A tryptophan, the only one in its chain, sits at the end of a helix in the target, a GPW/gp25 family protein. Around it, a proline and several arginines make up much of the site faced by a 64-residue minibinder. Every structure and outcome here comes from computation, and none was measured in a laboratory.

Target sequence: MAQEIKFPPRLDAAAGFAETDEAEQIRQSVRLILLTNVGERPMRPEFGSRIRQYLFEPMNETTRQLLKQEVVGALTRWEPRIRELEVETDTGGLRAGLLRLDIRYVVRATGAPDRLDVALSGEA

Starting binder: SEYEEFYDKLLEKHQKKVDALEKEIEKSGPKSEKEYNERLEALAEEFEKELNEFKKKLKKKKKQ

Here is the predicted structure of the unmutated complex.
């Protein structure tokens, strides 16, 4: 449920509000990157990730590591305002078509840690 | 806005640098995961520095 389809997140505001808005804008950006399939946006087909294909994979350790690599790669390309990325996967819901990701990172501008849960399902 | 335009261009520049790095690693094969990660981090730091410099320029213009 992407209520804002604008890309990239906007920071054109007063400095104080911008910093607070920046953390939320980054969370929205991370969610958008991970929930958008590469090729889904005709005007920017390279944007997004390829993590949705893992909804239908047997989740062994090798596949889990590939999924983590895909998440890190997508975020590194499209959200450079963060560092110290850590990704954990929760595959307990895969029989119901649900994949959950726990994304942790540090916002570069403030040094503040942040955390985001992202859920993907087989329905787009 | 001037900020949004700058950000879009900077992000496109960043993404192209990441793509170039990926192609270099693909051509020569994985030599060191540590080296690859260090180079990725350097690109992100470069992005952040350029963005911060632009933000400072915008603050100076507003105070004039």
């Amino acid at each position: 449920m992407a209520q804002e389809i604008k890309f990239p997140p906007r920071l054109d505001a007063a400095a104080g509000f911008a910093e607070t808005d920046e953390a939320e804008q980054i969370r929205q950006s991370v969610r958008l990157i991970l929930l958008t399939n590469v090729g889904e946006r005709p005007m920017r087909p390279e944007f997004g990730s390829r993590i949705r294909q893992y909804l239908f994979e047997p989740m062994n350790e090798t596949t889990r590591q590939l999924l983590k690599q895909e998440v890190v790669g997508a975020l590194t390309r499209w959200e450079p305002r963060i560092r110290e990325l850590e990704v954990e996967t929760d595959t307990g819901g895969l029989r119901a078509g649900l994949l959950r990701l726990d994304i942790r990172y540090v916002v570069r501008a403030t040094g503040a840690p942040d955390r985001l849960d992202v859920a993907l399902s087989g329905e787009a | 806005s001037e900020y949004e335009e700058f950000y879009d261009k900077l992000l496109e520049k960043h993404q192209k640098k990441v793509d170039a790095l990926e192609k270099e690693i693909e051509k020569s094969g994985p030599k060191s995961e540590k080296e690859y990660n260090e180079r990725l981090e350097a690109l992100a730091e470069e992005f952040e520095k350029e963005l911060n410099e632009f933000k400072k320029k915008l603050k100076k213009k507003k105070k004039q």

At the start, the binder's first helix lays Y7 against target R81, L11 against target W78 and P80, and D19 against target R77. Its second helix brings F47 to target P80 and E41 to target R108. Each mutant is made from the template, meaning the best design so far, and compared with it.

If E41D goes into the binder, is the complex more or less stable? More stable, by prediction, and this mutant becomes the template. Aspartate keeps the salt bridge to target R108 with a side chain one carbon shorter. Binder A44 now rests against R108 too, suggesting a closer fit, although binder E48 ends up near the like-charged target E22.

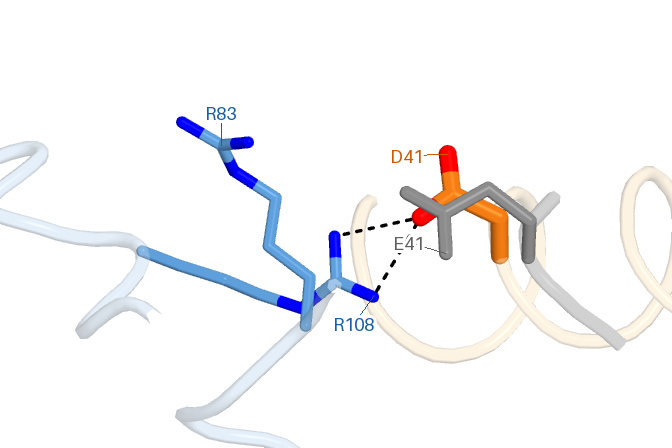
E41D beside target R83 and R108, with the old side chain gray, the new one orange and the target's residues blue. In every panel, a dashed line is a polar contact in that particular model; the text goes by what most predictions agree on, which may be fewer bonds.

Does E48V leave binding unchanged? No, predicted binding goes up, and the edit joins the template. Valine removes the second-helix charge near target E22 and nestles against target R81 and R108, whose long side chains offer nonpolar surface. Trading repulsion for packing probably helps, and binder E22 also regains a salt bridge to target R77.

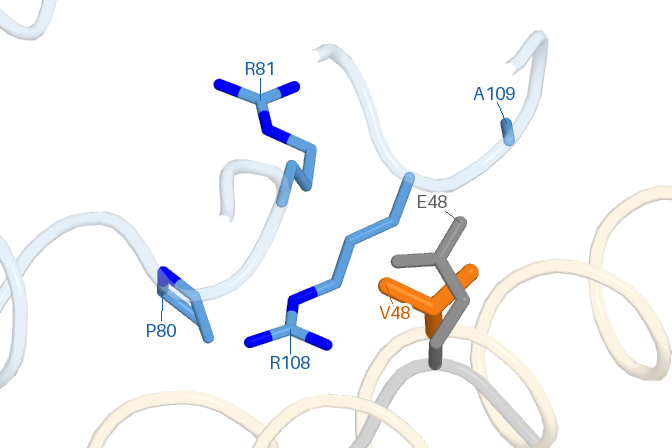
E48V with target P80, R81, R108 and A109.

Following E5R, how does the binder compare with the template? It is predicted to bind comparably, so the edit is not kept. Neither side chain at this first-helix position holds on to the target, which may be why reversing the charge matters little. Elsewhere, binder Q15 and V48 gain contacts, while binder H14 loses its hydrogen bond to the backbone of target T76.

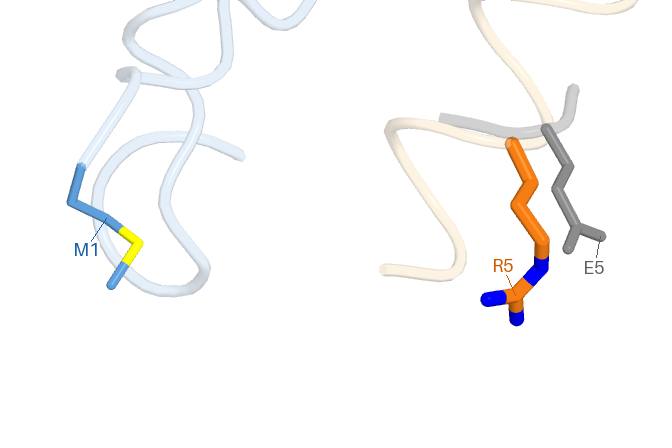
E5R with target M1.

Would E4N make the complex more or less stable? About equally stable in the model, and the template stands. Binder E4, which paired with target R10 at the start, has no lasting partner in the template. Asparagine only grazes target R10, L11 and D12, and binder H14 again drops its hydrogen bond.

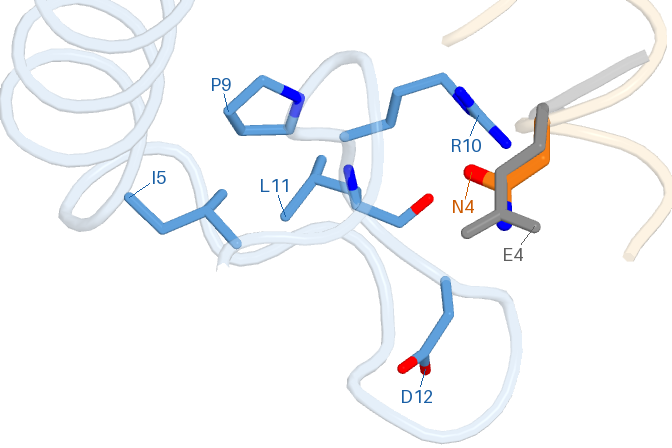
E4N near target R10, L11 and D12.

Is binding the same after D8E? Yes, it is predicted to be about unchanged, and D8 stays. Both acids reach from the first helix just far enough to brush target R44, so the extra length yields no steady salt bridge.

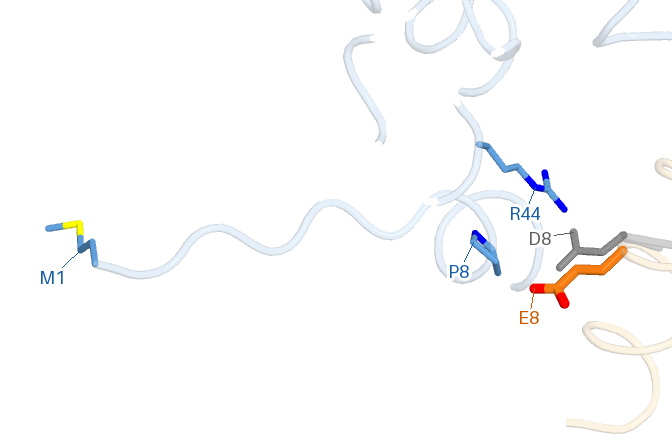
D8E with target M1, P8 and R44.

How does the Q15M mutant compare with the template? Its computed binding is similar, and the edit is left behind. Methionine lies along target R77 and W78 as glutamine does, so this first-helix position seems to accept either a polar or a nonpolar chain of similar reach.

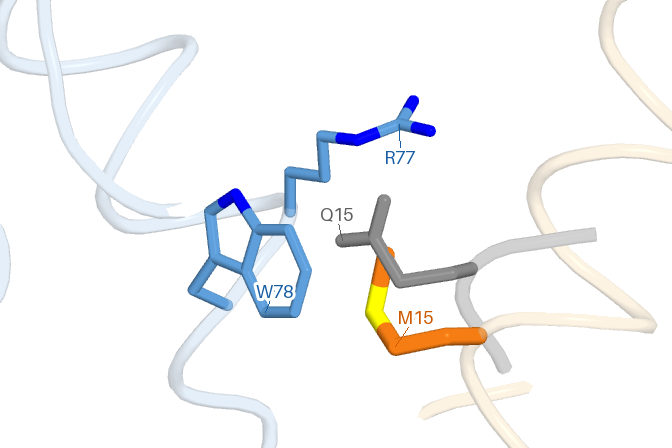
Q15M beside target R77 and W78.

With E4S in place, is the complex more or less stable? It is predicted to be about as stable, so the template is retained. The small serine settles against target D12, while the binder shifts and loses its H14 hydrogen bond, with no evident net benefit.

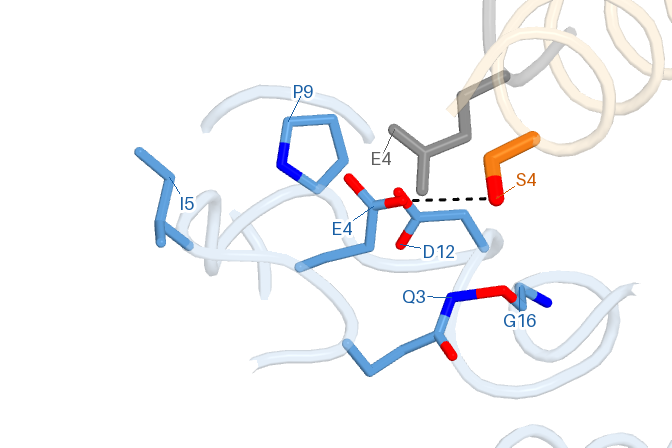
E4S near target I5, P9, D12 and G16.

Does L40Q leave binding as it is? Yes, modelled binding holds roughly level, and L40 remains. Glutamine takes over leucine's contact with target T76 from the second helix. Threonine has both a methyl and a hydroxyl group, which may let it suit either neighbour.

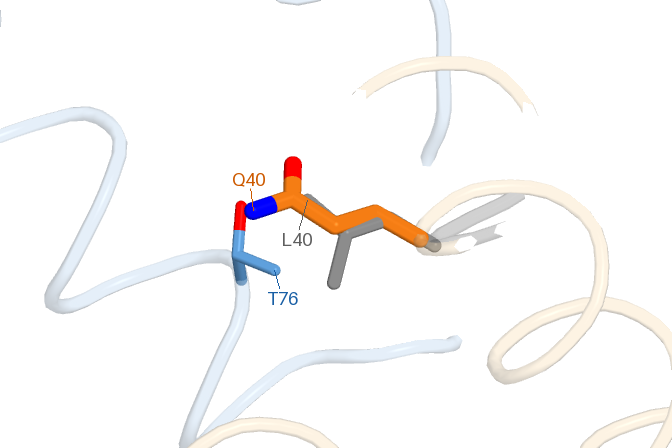
L40Q beside target T76.

Following D41P, how does the binder measure up to the template? It is predicted to bind worse, and D41 is kept. The salt bridge to target R108 gives way to a glancing touch, and the binder moves on the target. The lost charge is a likely cause, though proline also lacks the backbone NH that a helix uses for hydrogen bonding and may distort the second helix.

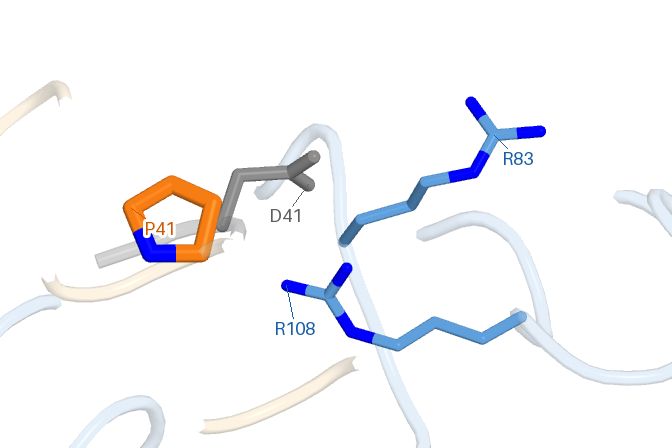
D41P with target R83 and R108.

If H14Y goes in, is the complex more or less stable? Far less stable, by prediction, and the edit is discarded. In the template, this first-helix histidine leans on target P80 and hydrogen-bonds to the backbone of target T76. The mutant cannot be placed reliably on the target, so its contacts are unknown, but the larger ring may not fit.

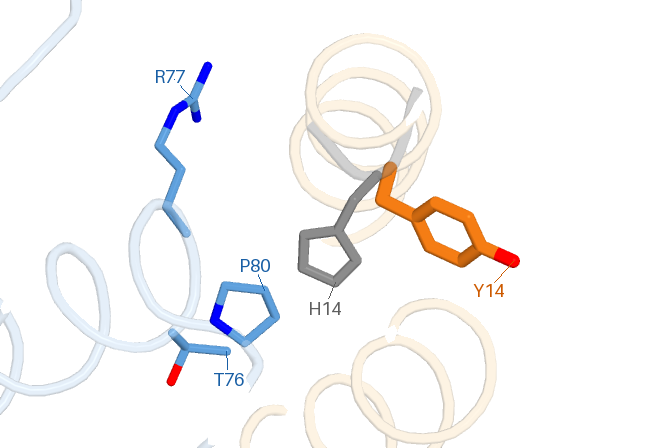
H14Y with target T76, R77 and P80.

Is binding unchanged by K59Q? Yes, the prediction is about the same, and the template stays. Late in the second helix, neither lysine nor glutamine has a consistent target partner. The binder shifts, bringing its V48 to target A109 and losing its H14 hydrogen bond, to little overall effect.

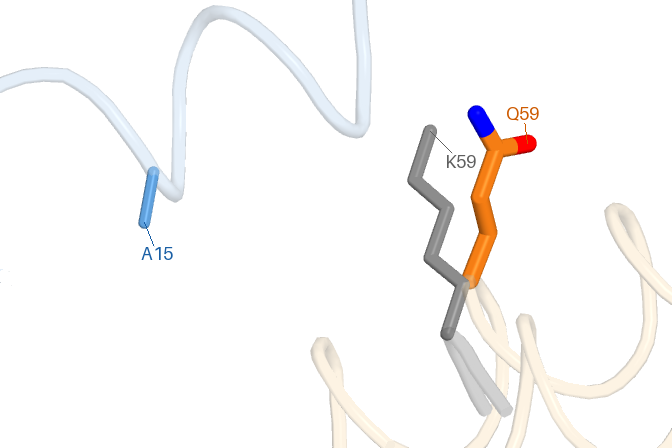
K59Q with target A15.

After E4I, how does the binder compare with the template? It is expected to bind comparably, and the edit is not adopted. Isoleucine finds a nonpolar partner in target F17, where glutamate has no steady contact, and binder H14 loses its hydrogen bond. With asparagine, serine and isoleucine all faring alike, position 4 appears to contribute little.

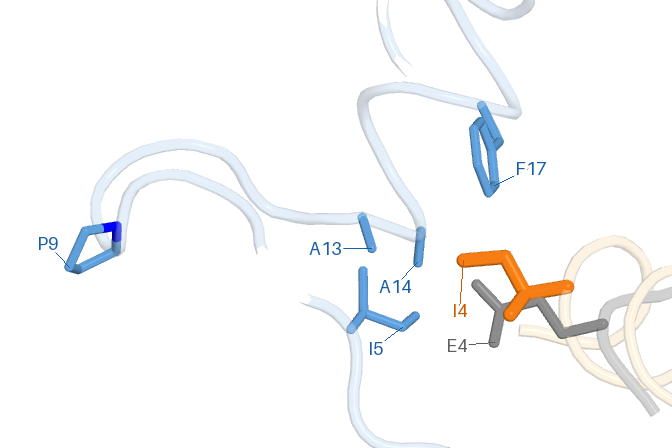
E4I near target I5, P9 and F17.

Would A44I leave the complex more or less stable? Much less stable in the model, so A44 stays. Alanine's methyl group tucks against target P80 and R108 from the second helix. No trustworthy arrangement emerges with isoleucine, plausibly because its branched side chain needs more room than the interface allows.

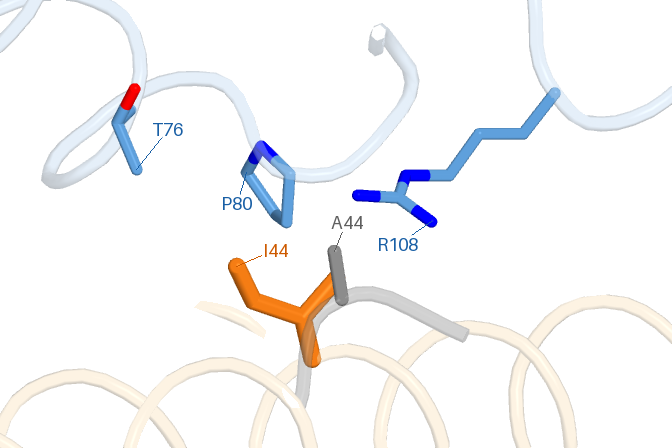
A44I with target T76, P80 and R108.

Does A44D leave binding unchanged? No, predicted binding falls sharply, and the template keeps its alanine. An acid might seem a good partner for target R108, but the mutant has no dependable position on the target. Since a nonpolar and a charged replacement both fare badly, size is the simplest shared explanation, and burying a charge beside target P80 may add to the cost.

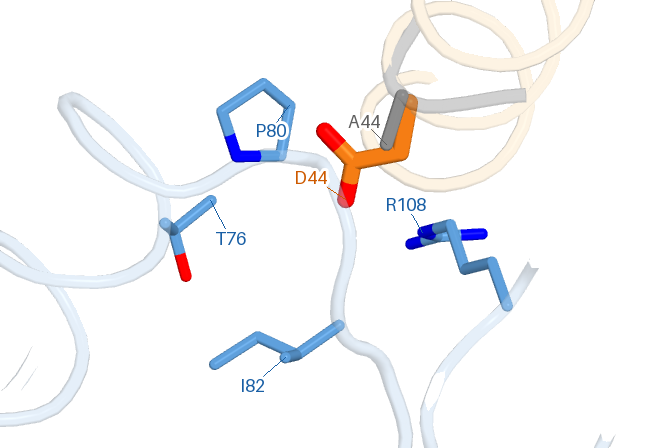
A44D laid onto the template's pose, with target T76, P80, I82 and R108.

Following H14E, how does the mutant stand against the template? It is predicted to bind far worse and is set aside. As with tyrosine, no reliable complex shows what replaces the contacts with target T76 and P80. Other mutants lose the T76 hydrogen bond at no clear cost, so the fit of histidine's compact ring against P80 is probably what matters.

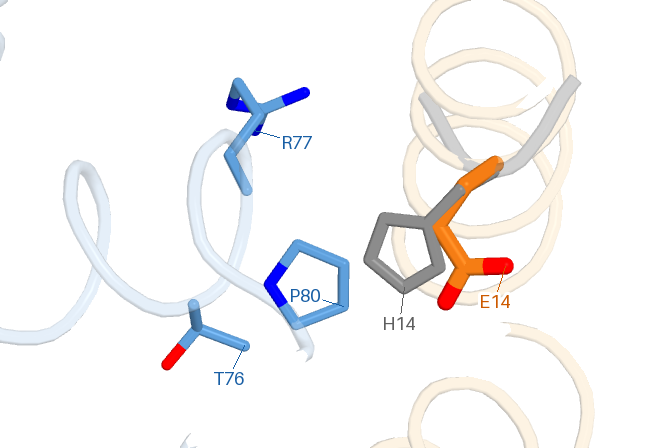
H14E laid onto the template's pose, with target T76, R77 and P80.

If L11M goes into the binder, is the complex more or less stable? More stable, as computed, and this mutant becomes the template. Methionine covers target W78 and P80 as leucine does, but its flexible, unbranched chain may let the first helix settle better against them. Binder Q15 gains a hydrogen bond to target R77 and binder V48 reaches target A109, while binder H14 loses its hydrogen bond. Those same changes accompany E5R and D8E, so they do not explain the gain by themselves.

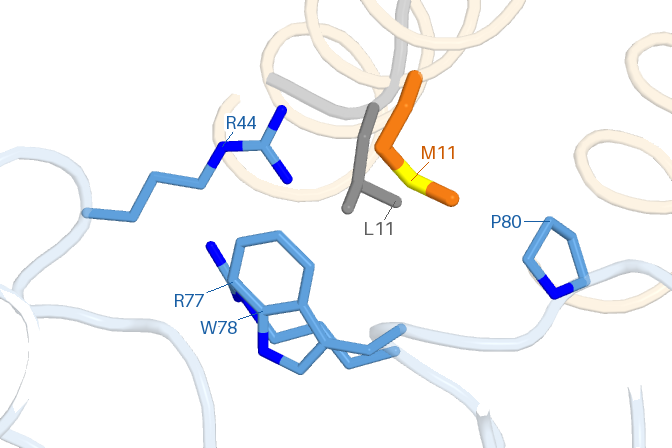
L11M with target R44, R77, W78 and P80.

Does binding stay the same with Y3D? No, predicted binding goes down, and Y3 is retained. Near the start of the first helix, tyrosine rests on target A18, whereas aspartate meets target F17. Binder F54 and K55 also come against F17, but binder Y7 loses its hydrogen bond to target R81. That loss and the missing aromatic ring may outweigh the new contacts.

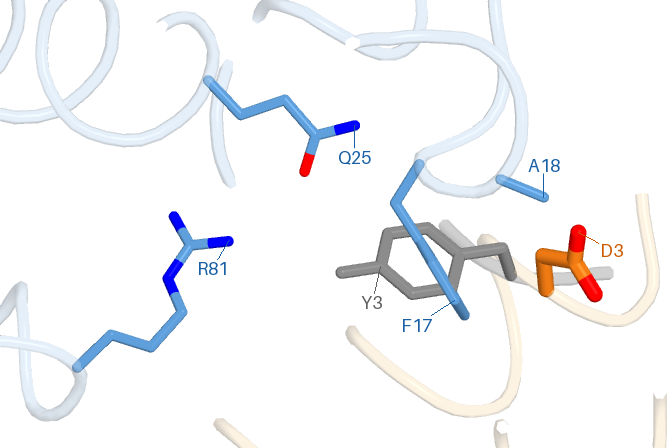
Y3D with target F17, A18, Q25 and R81.

With D8A, how does the binder compare with the template? Modelled binding is comparable, and the edit is not carried forward. Alanine gives up aspartate's faint contact with target R44. Together with D8E, this suggests that an acid here does little for the interface.

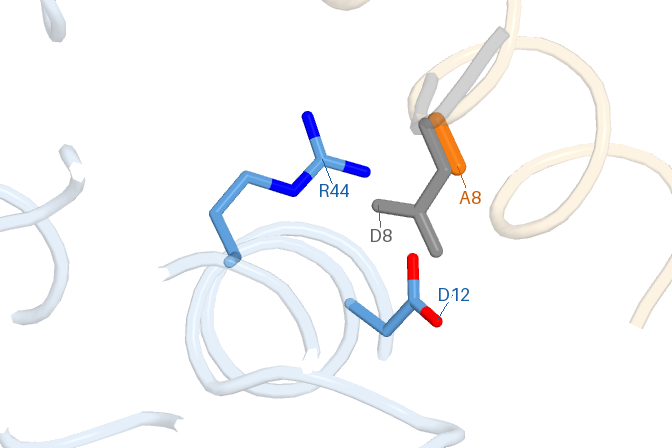
D8A with target D12 and R44.

Would N52T make the complex more or less stable? About equally stable, by prediction, and the template is unchanged. Both side chains merely skim target A109 from the second helix. The binder shifts and its Y3 leaves target A18 without a clear penalty, which hints that this contact alone does not account for the Y3D result.

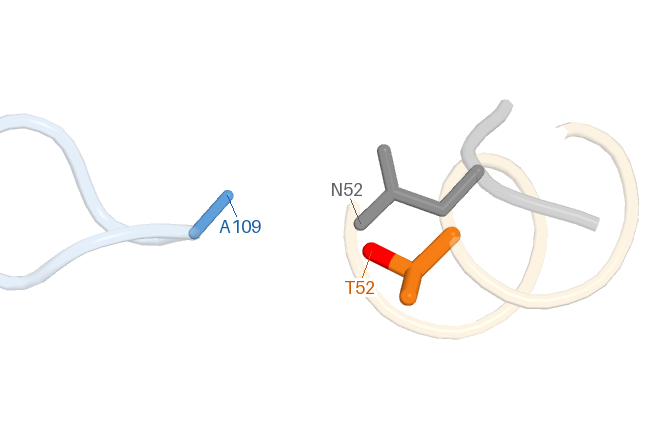
N52T beside target A109.

The best design overall carries E41D/E48V/L11M. It is predicted to bind far better than the starting binder, and its interface is modelled with confidence.

Final binder: SEYEEFYDKLMEKHQKKVDALEKEIEKSGPKSEKEYNERLDALAEEFVKELNEFKKKLKKKKKQ

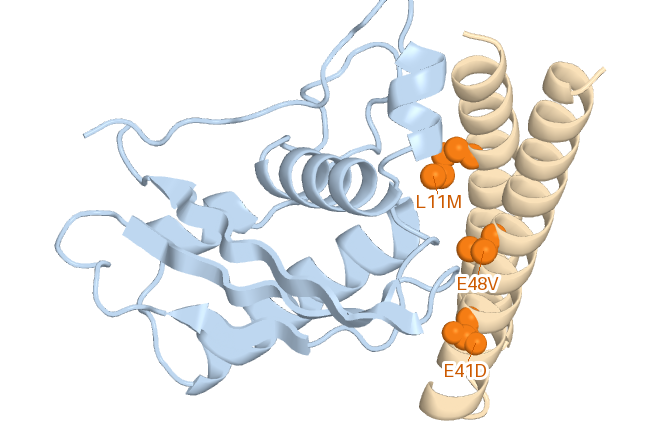
The whole final complex, with the target pale blue, the binder pale orange and the side chains that differ from the start as orange spheres.

What does this target want from a binder? The predictions favor close packing around target W78 and P80, supplied by a flexible nonpolar methionine at binder position 11, histidine at 14, a small alanine at 44 and the aromatic F47. Beside this core, they favor a short acid at 41 to pair with target R108, and valine over glutamate at 48, against target R81, R108 and A109. Binder Y7 hydrogen-bonds to target R81, and binder D19, E45 and K55 form salt bridges with target R77, R108 and E22 respectively, though no edit tests these residues or F47.

Binder positions 15 and 40 tolerate replacements that preserve their packing, and the edits at 4, 5, 8, 52 and 59 make little computed difference. The predictions weigh against aspartate at 3 and proline at 41, and most heavily against enlarging binder A44 or exchanging binder H14 for a bigger ring or an acid, both right beside target P80.